# Tuning a two-helix minibinder against a CoA-binding domain protein

The starting design was a 66-residue minibinder with two helices joined by a short loop, aimed at a CoA-binding domain-containing protein from a Planctomycetota bacterium.

Target sequence: MSRGTTVKPRRVAVLGASPDEGKPSHQAVVRYVAAGWTVWPVRPDGAAVAHVPSVRSLADLPEPPDLICVYLNPRRALGELDAIVATGCKILWLNPGADSNADGGATLVAAATARGLRVIEACTLVVLSWGDPWEVANDPSKIATA

Starting design: QLTPKERLKEMEEGFKLMEQQLDEAGGNPSKPHWAQKRQMKRLIAKHHKRVKREEKKKKKKKKKKQ

Here is the predicted structure of the unmutated complex.
């Protein structure tokens, strides 16, 4: 048995991950993997993303994620809110477009907050470019410290 | 560990992907996303200055060795 610290990787579900390499939601999977996270792309069609096996729904996750990273418009994300809460995850990360005000972003943020979720409204790819999304999720003031 | 130049490149790539997301959202991102964009512009500008100084120091050191 190793005497070194074995730290279980942080777990992220990427809701709305795209198999298209040109999409930011694809690159989020790539960059979270590169950062040492366990990554679960979530797609109804079950298609792999960046060679990472996906699950078809949040209900199929093997364990609670530490973070749910969202690339759905607010109406679709709102429709997932019960499933999000049911995962046991307490942190909802809304990337650009996922909290758009014209599409009900304020309603989504209010509903998620009322359910006890901590909502982060930031581009996760920018944070990954200089820092640790987990530190930002636990202290949003770190969003500007690179 | 990334060098300052490598870090700057990573930051610029992440910013480009953020700009793509903002454009795809139809120009109506939330207030926090606009704030992050402004903050990231400032951080990139600061990092450019750091890289420029480090490149200048490397050129000076290289000239001394010649």
């Amino acid at each position: 048995m190793s005497r070194g610290t074995t730290v279980k990787p942080r777990r992220v579900a990427v809701l709305g991950a795209s198999p298209d390499e040109g999409k930011p939601s694809h690159q989020a999977v790539v960059r979270y993997v590169a950062a040492g996270w366990t990554v679960w792309p979530v797609r109804p069609d079950g298609a792999a993303v960046a060679h990472v096996p996906s699950v078809r729904s949040l209900a199929d996750l093997p364990e609670p994620p530490d973070l749910i990273c969202v690339y759905l418009n607010p109406r679709r994300a709102l429709g997932e809110l019960d499933a999000i809460v049911a995962t046991g995850c307490k942190i909802l990360w809304l990337n650009p477009g996922a909290d758009s005000n014209a599409d009900g972003g304020a309603t989504l943020v209010a509903a998620a907050t009322a359910r006890g979720l901590r909502v982060i409204e930031a581009c996760t790819l920018v944070v990954l470019s200089w820092g640790d999304p987990w530190e930002v999720a636990n202290d949003p003031s770190k969003i500007a410290t690179a | 560990q990334l060098t300052p130049k490598e870090r700057l490149k990573e930051m610029e790539e992440g910013f480009k992907l953020m700009e793509q997301q903002l454009d795809e959202a139809g120009g109506n991102p939330s207030k926090p996303h606009w704030a992050q964009k402004r903050q990231m512009k400032r951080l990139i500008a600061k990092h450019h200055k750091r890289v420029k100084r480090e490149e200048k120091k490397k050129k000076k050191k290289k000239k001394k060795k010649q």

All structures and binding effects here are computed estimates that would need confirming in the lab.

The binder's first helix ran from the target's S129 and R31, past L125 and V126, to P24 and P96. Its second helix set H33 among target residues N95, P96, D99, E121 and A122, placed Q36 against the target's C123 backbone, and continued toward the target's C-terminus. Each variant was built on the working design, the best one so far.

## The first helix and the outer positions

Following E13→I, the complex was predicted to show impaired binding. The binder's E13 had formed a salt bridge with target R31, which isoleucine only grazed. The pose shifted, and the binder's M18, Q20 and Q21 each lost some packing. Giving up the charge pair without gaining a snug hydrophobic contact probably explains the cost.

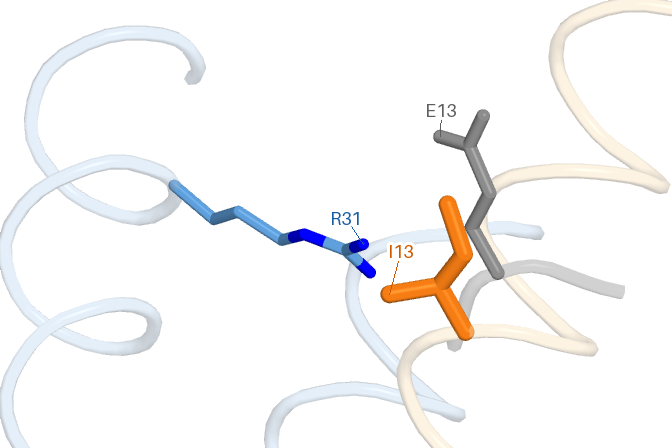
E13→I beside target R31, with the old side chain in gray, the new one in orange and target residues in blue. Dashes in these pictures mark polar contacts in a single prediction; the text follows the consensus of the predictions, so the two can differ.

With K62→G, the target was expected to be bound about as well as before. Neither residue made steady target contact from the far end of the second helix, so there was little to lose. The starting design stayed in place.

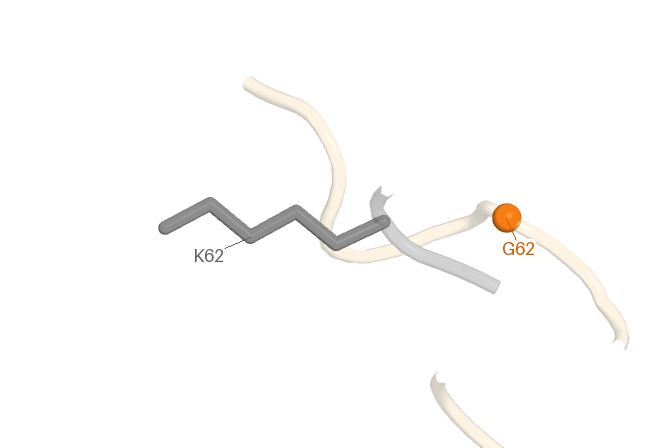
K62→G, with no target residue close enough to draw.

What E10→R/Q21→L/M40→P did to predicted binding was reduce it sharply. The variant could not be placed reliably on the target, so its contacts are unknown. Arginine put a positive charge where the binder's E10 had paired with target R31, and proline, a helix breaker, replaced a methionine lying against target V126 and W130. Either could have hurt, as could losing the binder's Q21 beside target P24 and P96.

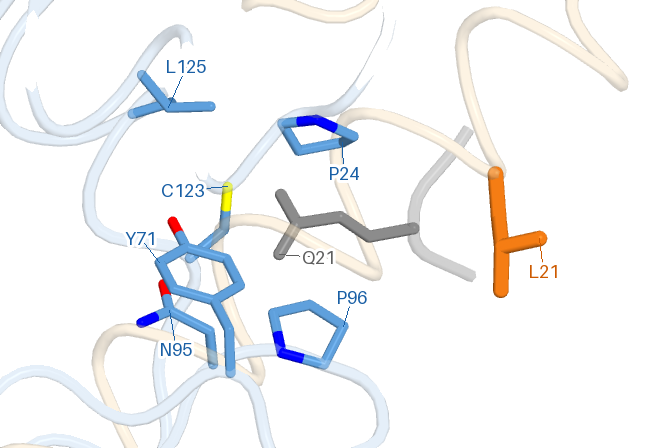
Q21→L laid onto the earlier design's pose, near target P24, Y71 and P96.

After L17→F/P32→R/K63→G, the modelled complex showed improved binding, and this became the working design. The binder's F17 kept leucine's contacts with target Q27 and L125 and extended to P24, a good partner for an aromatic ring. Its R32 added a salt bridge to target E121, while position 63 stayed off the interface. Both new contacts are plausible contributors, but neither was tested alone.

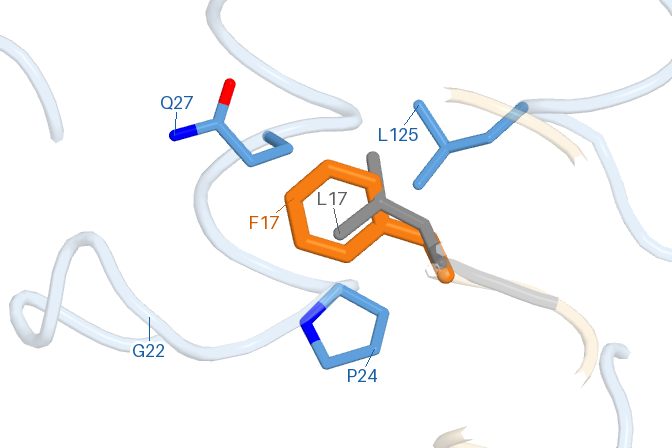
L17→F among target G22, P24, Q27 and L125.

## Along the middle of the first helix

With G14→V, the target was predicted to be bound far worse than by the working design. Glycine had only brushed target L125 and V126. Valine pressed against both and against target S129, which lost its contact with the binder's M11. The helix probably sits too close here to accommodate a branched side chain.

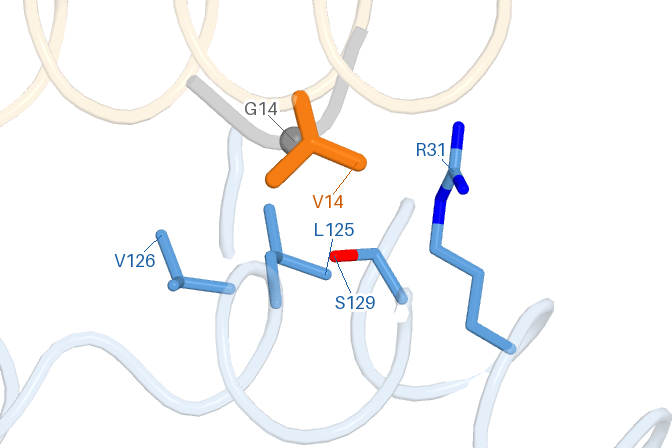
G14→V facing target L125, V126 and S129.

Q21→A did essentially nothing to computed binding. Alanine still touched target P24 and P96, suggesting that the glutamine's amide added little between these prolines. The working design kept Q21.

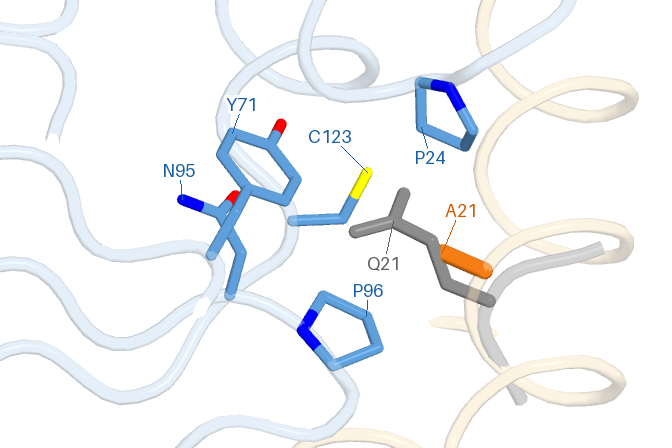
Q21→A near target P24, Y71 and P96.

Following A25→K, the complex showed severely impaired binding in the prediction. Alanine had sat lightly beside target G97 and S100. Lysine leaned on G97, while the binder's Q20 and H33 lost hydrogen bonds to the target backbone at G22 and L94. A long side chain may wedge this end of the helix out of position.

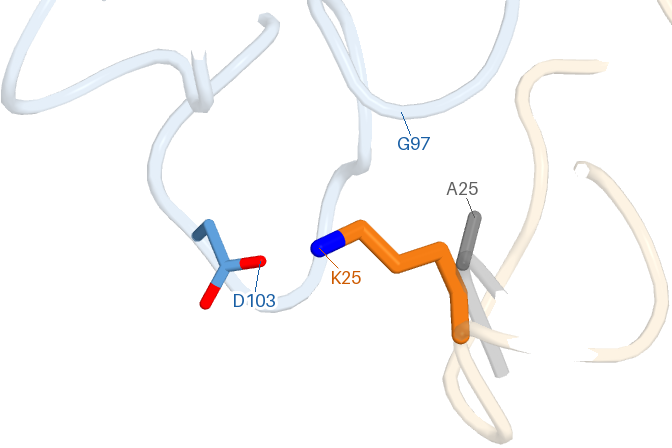
A25→K near target G97 and D103.

## The second helix and its neighbours

With E24→D/Q36→D/E54→H/K62→G, the target was expected to be bound much more weakly. The binder's Q36 had nestled against target A122, C123, V126 and I143 and hydrogen-bonded to the C123 backbone. The shorter, charged aspartate lost all of this and merely skimmed the target's acidic E121. The other mutated positions had little or no target contact, making position 36 the likeliest cause.

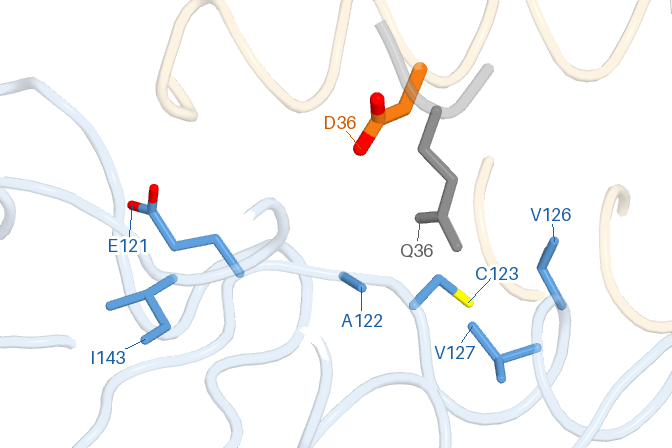
Q36→D beside target E121, A122, C123, V126 and I143.

The modelled effect of E10→L/R32→A/M40→Q/R53→A was to improve binding, and the variant became the working design. The binder's L10 rested against target R31 in place of a salt bridge, A32 touched target E121 without one, and position 53 remained out of contact. Its Q40 stayed against target V126 and gained a hydrogen bond to S129, while its Q39 bonded to the target backbone at A144 and A146. The credit cannot be divided, but those salt bridges were evidently dispensable in this combination.

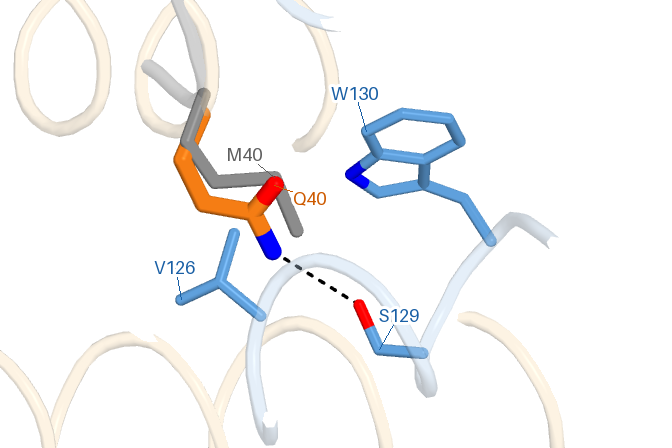
M40→Q beside target V126, S129 and W130.

After Q21→A/A32→D/Q39→H, the predicted complex showed greatly impaired binding. The binder's D32 put a negative charge next to target E121, which lost a hydrogen bond from the binder's S30. Its H39 still bonded to the target's C-terminal backbone. Its A21 lost touch with target P24, though that mutation alone had been neutral earlier. Charge repulsion is the leading suspect.

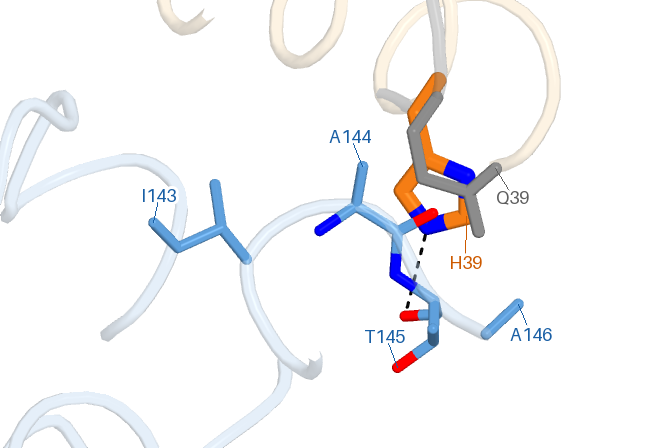
Q39→H along target I143, A144, T145 and A146.

With M18→Y, the target was predicted to be bound far less well. Tyrosine kept methionine's contacts with target C123 and V126 and added P96, but the binder's Q39 and Q40 lost hydrogen bonds to target A146 and S129. The rigid ring may have displaced the second helix where flexible methionine had fitted.

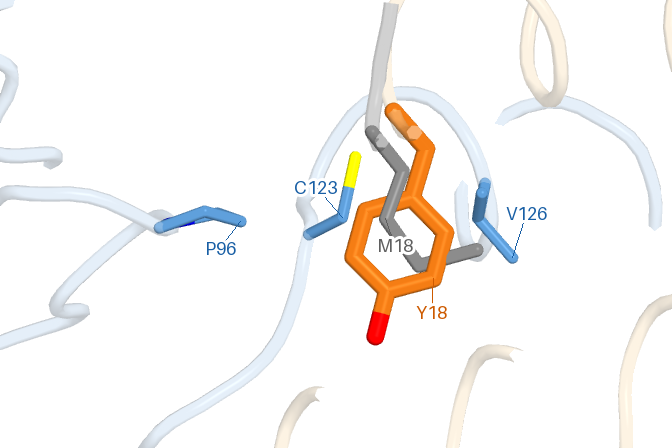
M18→Y against target P96, C123 and V126.

What K16→E/Q21→M/Q36→D/Q66→N did to computed binding was reduce it steeply. The binder's M21 additionally reached target Y71, and positions 16 and 66 made no lasting contact. This time its D36 kept the hydrogen bond to target C123 but retained side-chain packing only with A122. That suggests the bond alone is not enough, although the mutation was again not isolated.

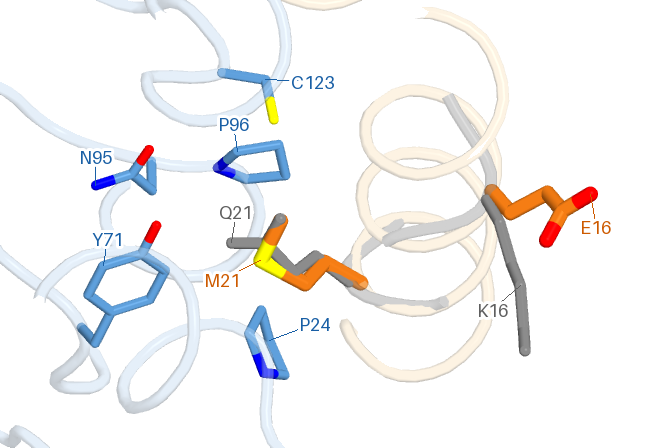
Q21→M and K16→E, with target P24, Y71, N95 and P96.

## The rim and the connecting loop

Following R7→H/A25→H/L43→V, the complex was expected to show drastically impaired binding. No trustworthy pose emerged to explain why. Beforehand, the binder's R7 had bonded to the target's S129 backbone, A25 had bonded through its own backbone to target S100, and L43 had covered target W130 and A146. Shorter side chains at 7 and 43, or added bulk at 25, could each have contributed.

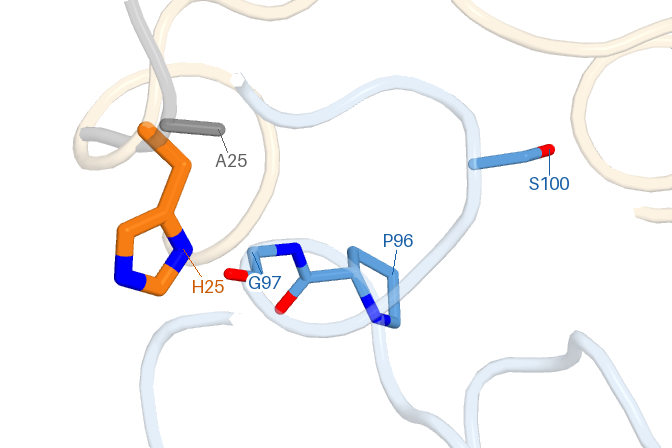
A25→H near target P96, G97 and S100.

With A32→M/Q36→F/L43→E, the target was bound much worse in the model. The binder's M32 still touched target E121. Its F36 reached target V127 as well but could not hydrogen-bond to C123, and its E43 left target W130 and A146 uncovered. The binder's Q39 also lost its bonds to the target backbone. Extra hydrophobic contact apparently did not repay these losses.

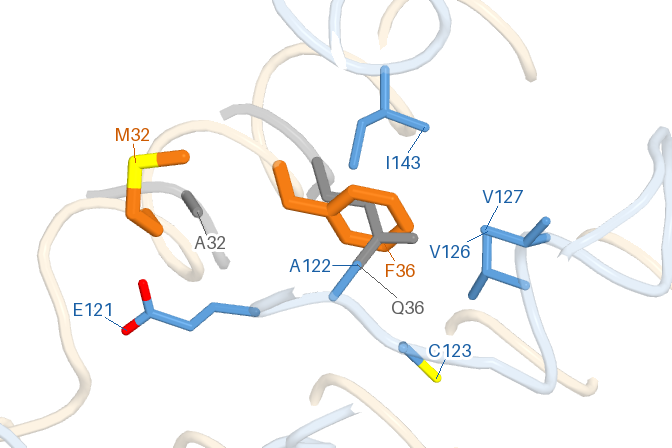
Q36→F and A32→M, with target E121, A122, C123, V126 and V127.

R7→L substantially reduced predicted binding. Arginine had donated a hydrogen bond to the backbone of target S129, near the end of a helix, where exposed carbonyls welcome a positive side chain. Leucine cannot make that bond and hardly reached the residue. The binder's Q39 also lost its bond to target A146.

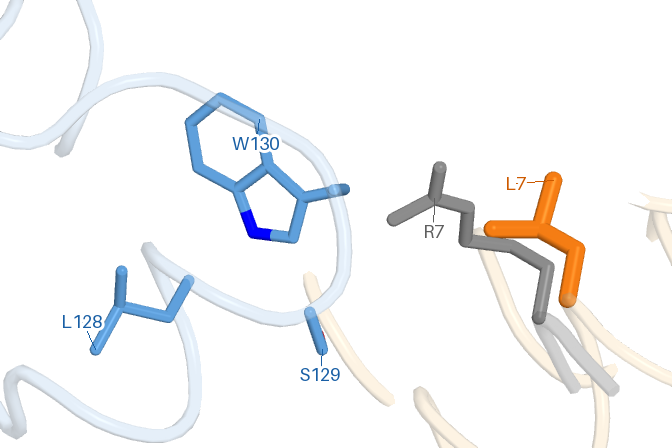
R7→L beside target L128, S129 and W130.

After P29→V, the computed complex showed improved binding, giving a new working design. Proline had made no steady target contact, and valine only brushed target G97, D99, S100 and N101. Next door, however, the binder's N28 gained packing and hydrogen bonding with target N101, while its S30 gave up a bond to target D99 and settled against E121. Removing proline's backbone constraint probably let the loop fit more closely.

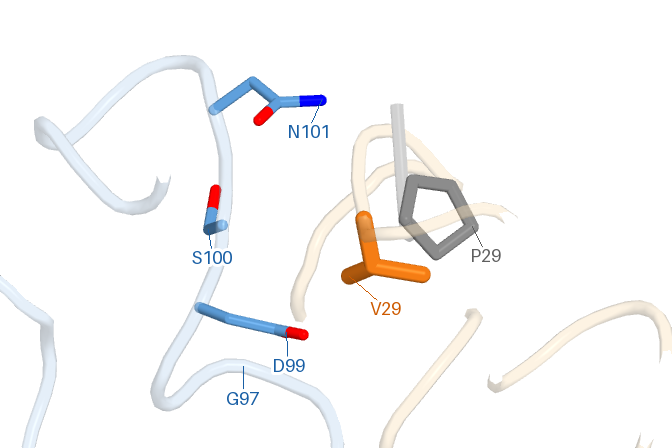
P29→V near target G97, D99, S100 and N101.

## Across both helices

With F15→H/F17→L/M18→L/Q40→I, the target was predicted to be bound far more weakly. The binder's H15 lost a faint contact with target V126, L17 no longer reached target K23, and L18 kept methionine's partners. Its I40 still touched target V126 but could not make glutamine's hydrogen bonds to S129 and W130. The binder's N28 also lost contacts with target N101, so the cost may have been spread over several sites.

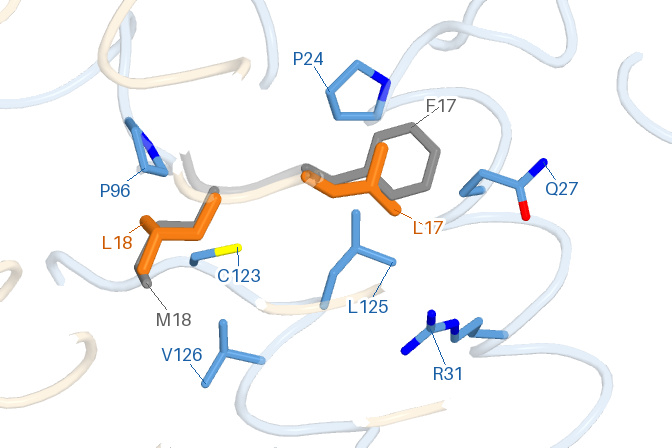
F17→L and M18→L against target P24, Q27, C123, L125 and V126.

What A25→T/H33→R/Q36→W/Q39→Y did to modelled binding was weaken it greatly. The binder's R33 lost histidine's whole set of contacts, including the hydrogen bond to target D99, and W36 only skimmed target A122 and C123. Its T25 touched target G97 and its Y39 bonded to target W130 and I143, but in a shifted pose. The larger residues at 33 and 36 probably did not fit their recesses.

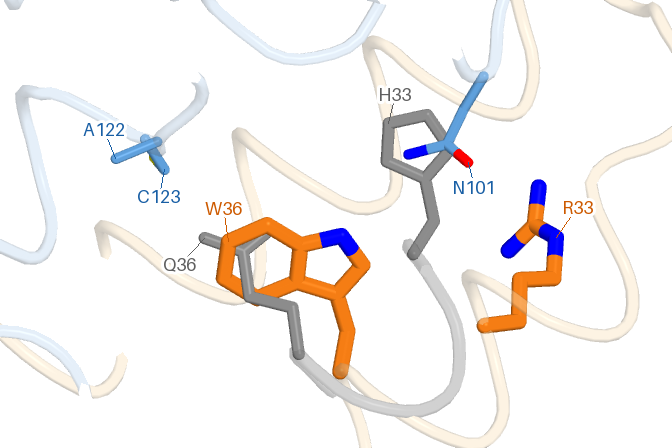
Q36→W and H33→R, with the old binder laid onto the new pose, near target N101, A122 and C123.

Following R7→A/F17→V/Q20→H/L22→Y, the complex was predicted to show heavily impaired binding. The binder's A7 lost the bond to target S129, and V17 no longer reached target K23 or Q27. Its H20 made no steady contact, while Y22 kept leucine's contact with target P96. The loop's hydrogen bonds to target N101 disappeared too. Given the earlier R7→L result, losing arginine probably accounted for part of the drop.

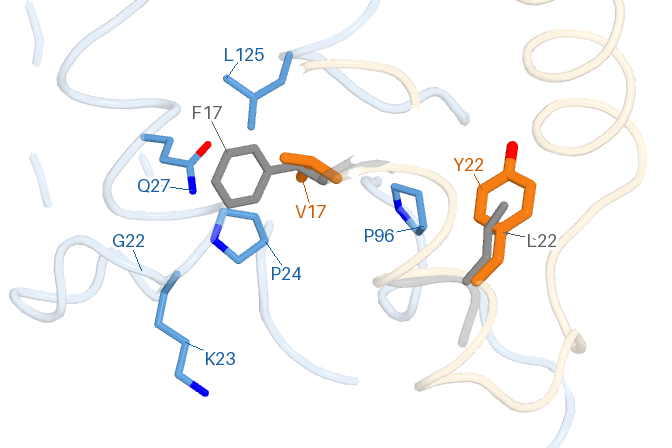
F17→V and L22→Y, with target K23, P24, Q27, P96 and L125.

## What this target wants from a binder

The best design was the P29→V variant, which differed from the start by E10→L/L17→F/P29→V/P32→A/M40→Q/R53→A/K63→G. Its predicted binding was far better, with a confidently modelled interface.

Final design: QLTPKERLKLMEEGFKFMEQQLDEAGGNVSKAHWAQKRQQKRLIAKHHKRVKAEEKKKKKKKGKKQ

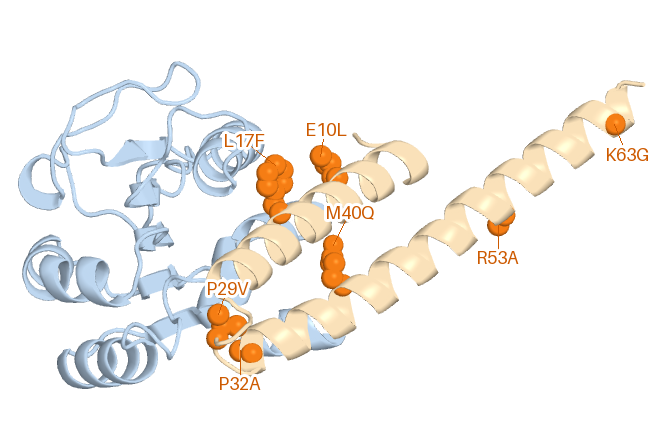
The final complex, with the target in pale blue, the binder in pale orange and side chains that differ from the start as orange spheres.

On the binder's first helix, the predictions favored arginine at 7 for the target's S129 backbone, and flexible methionine at 18 against target C123 and V126. Phenylalanine at 17, spanning target K23, P24, Q27 and L125, was part of a winning combination. Positions 14 and 25 did best small, while 21 tolerated alanine. In the loop, valine was preferred to proline at 29, apparently helping the binder's N28 meet target N101.

On the second helix, they favored histidine at 33 beside target D99, and glutamine at 36 to combine packing with a bond to the target's C123 backbone. The binder's Q39 and Q40 supplied hydrogen bonds to target A144, S129 and W130, and its L43 covered target W130 and A146. These preferences came from combined mutations and are less certain.

The predictions argued against bulk at binder positions 14, 18 and 25 and against losing R7. More tentatively, they disfavored acidic residues at 32, 36 and 43, aromatics at 36, and proline within the second helix. Several variants gained contacts at the mutated residue and still fared far worse, so a new contact was worth having only if the surrounding ones could largely stay in place.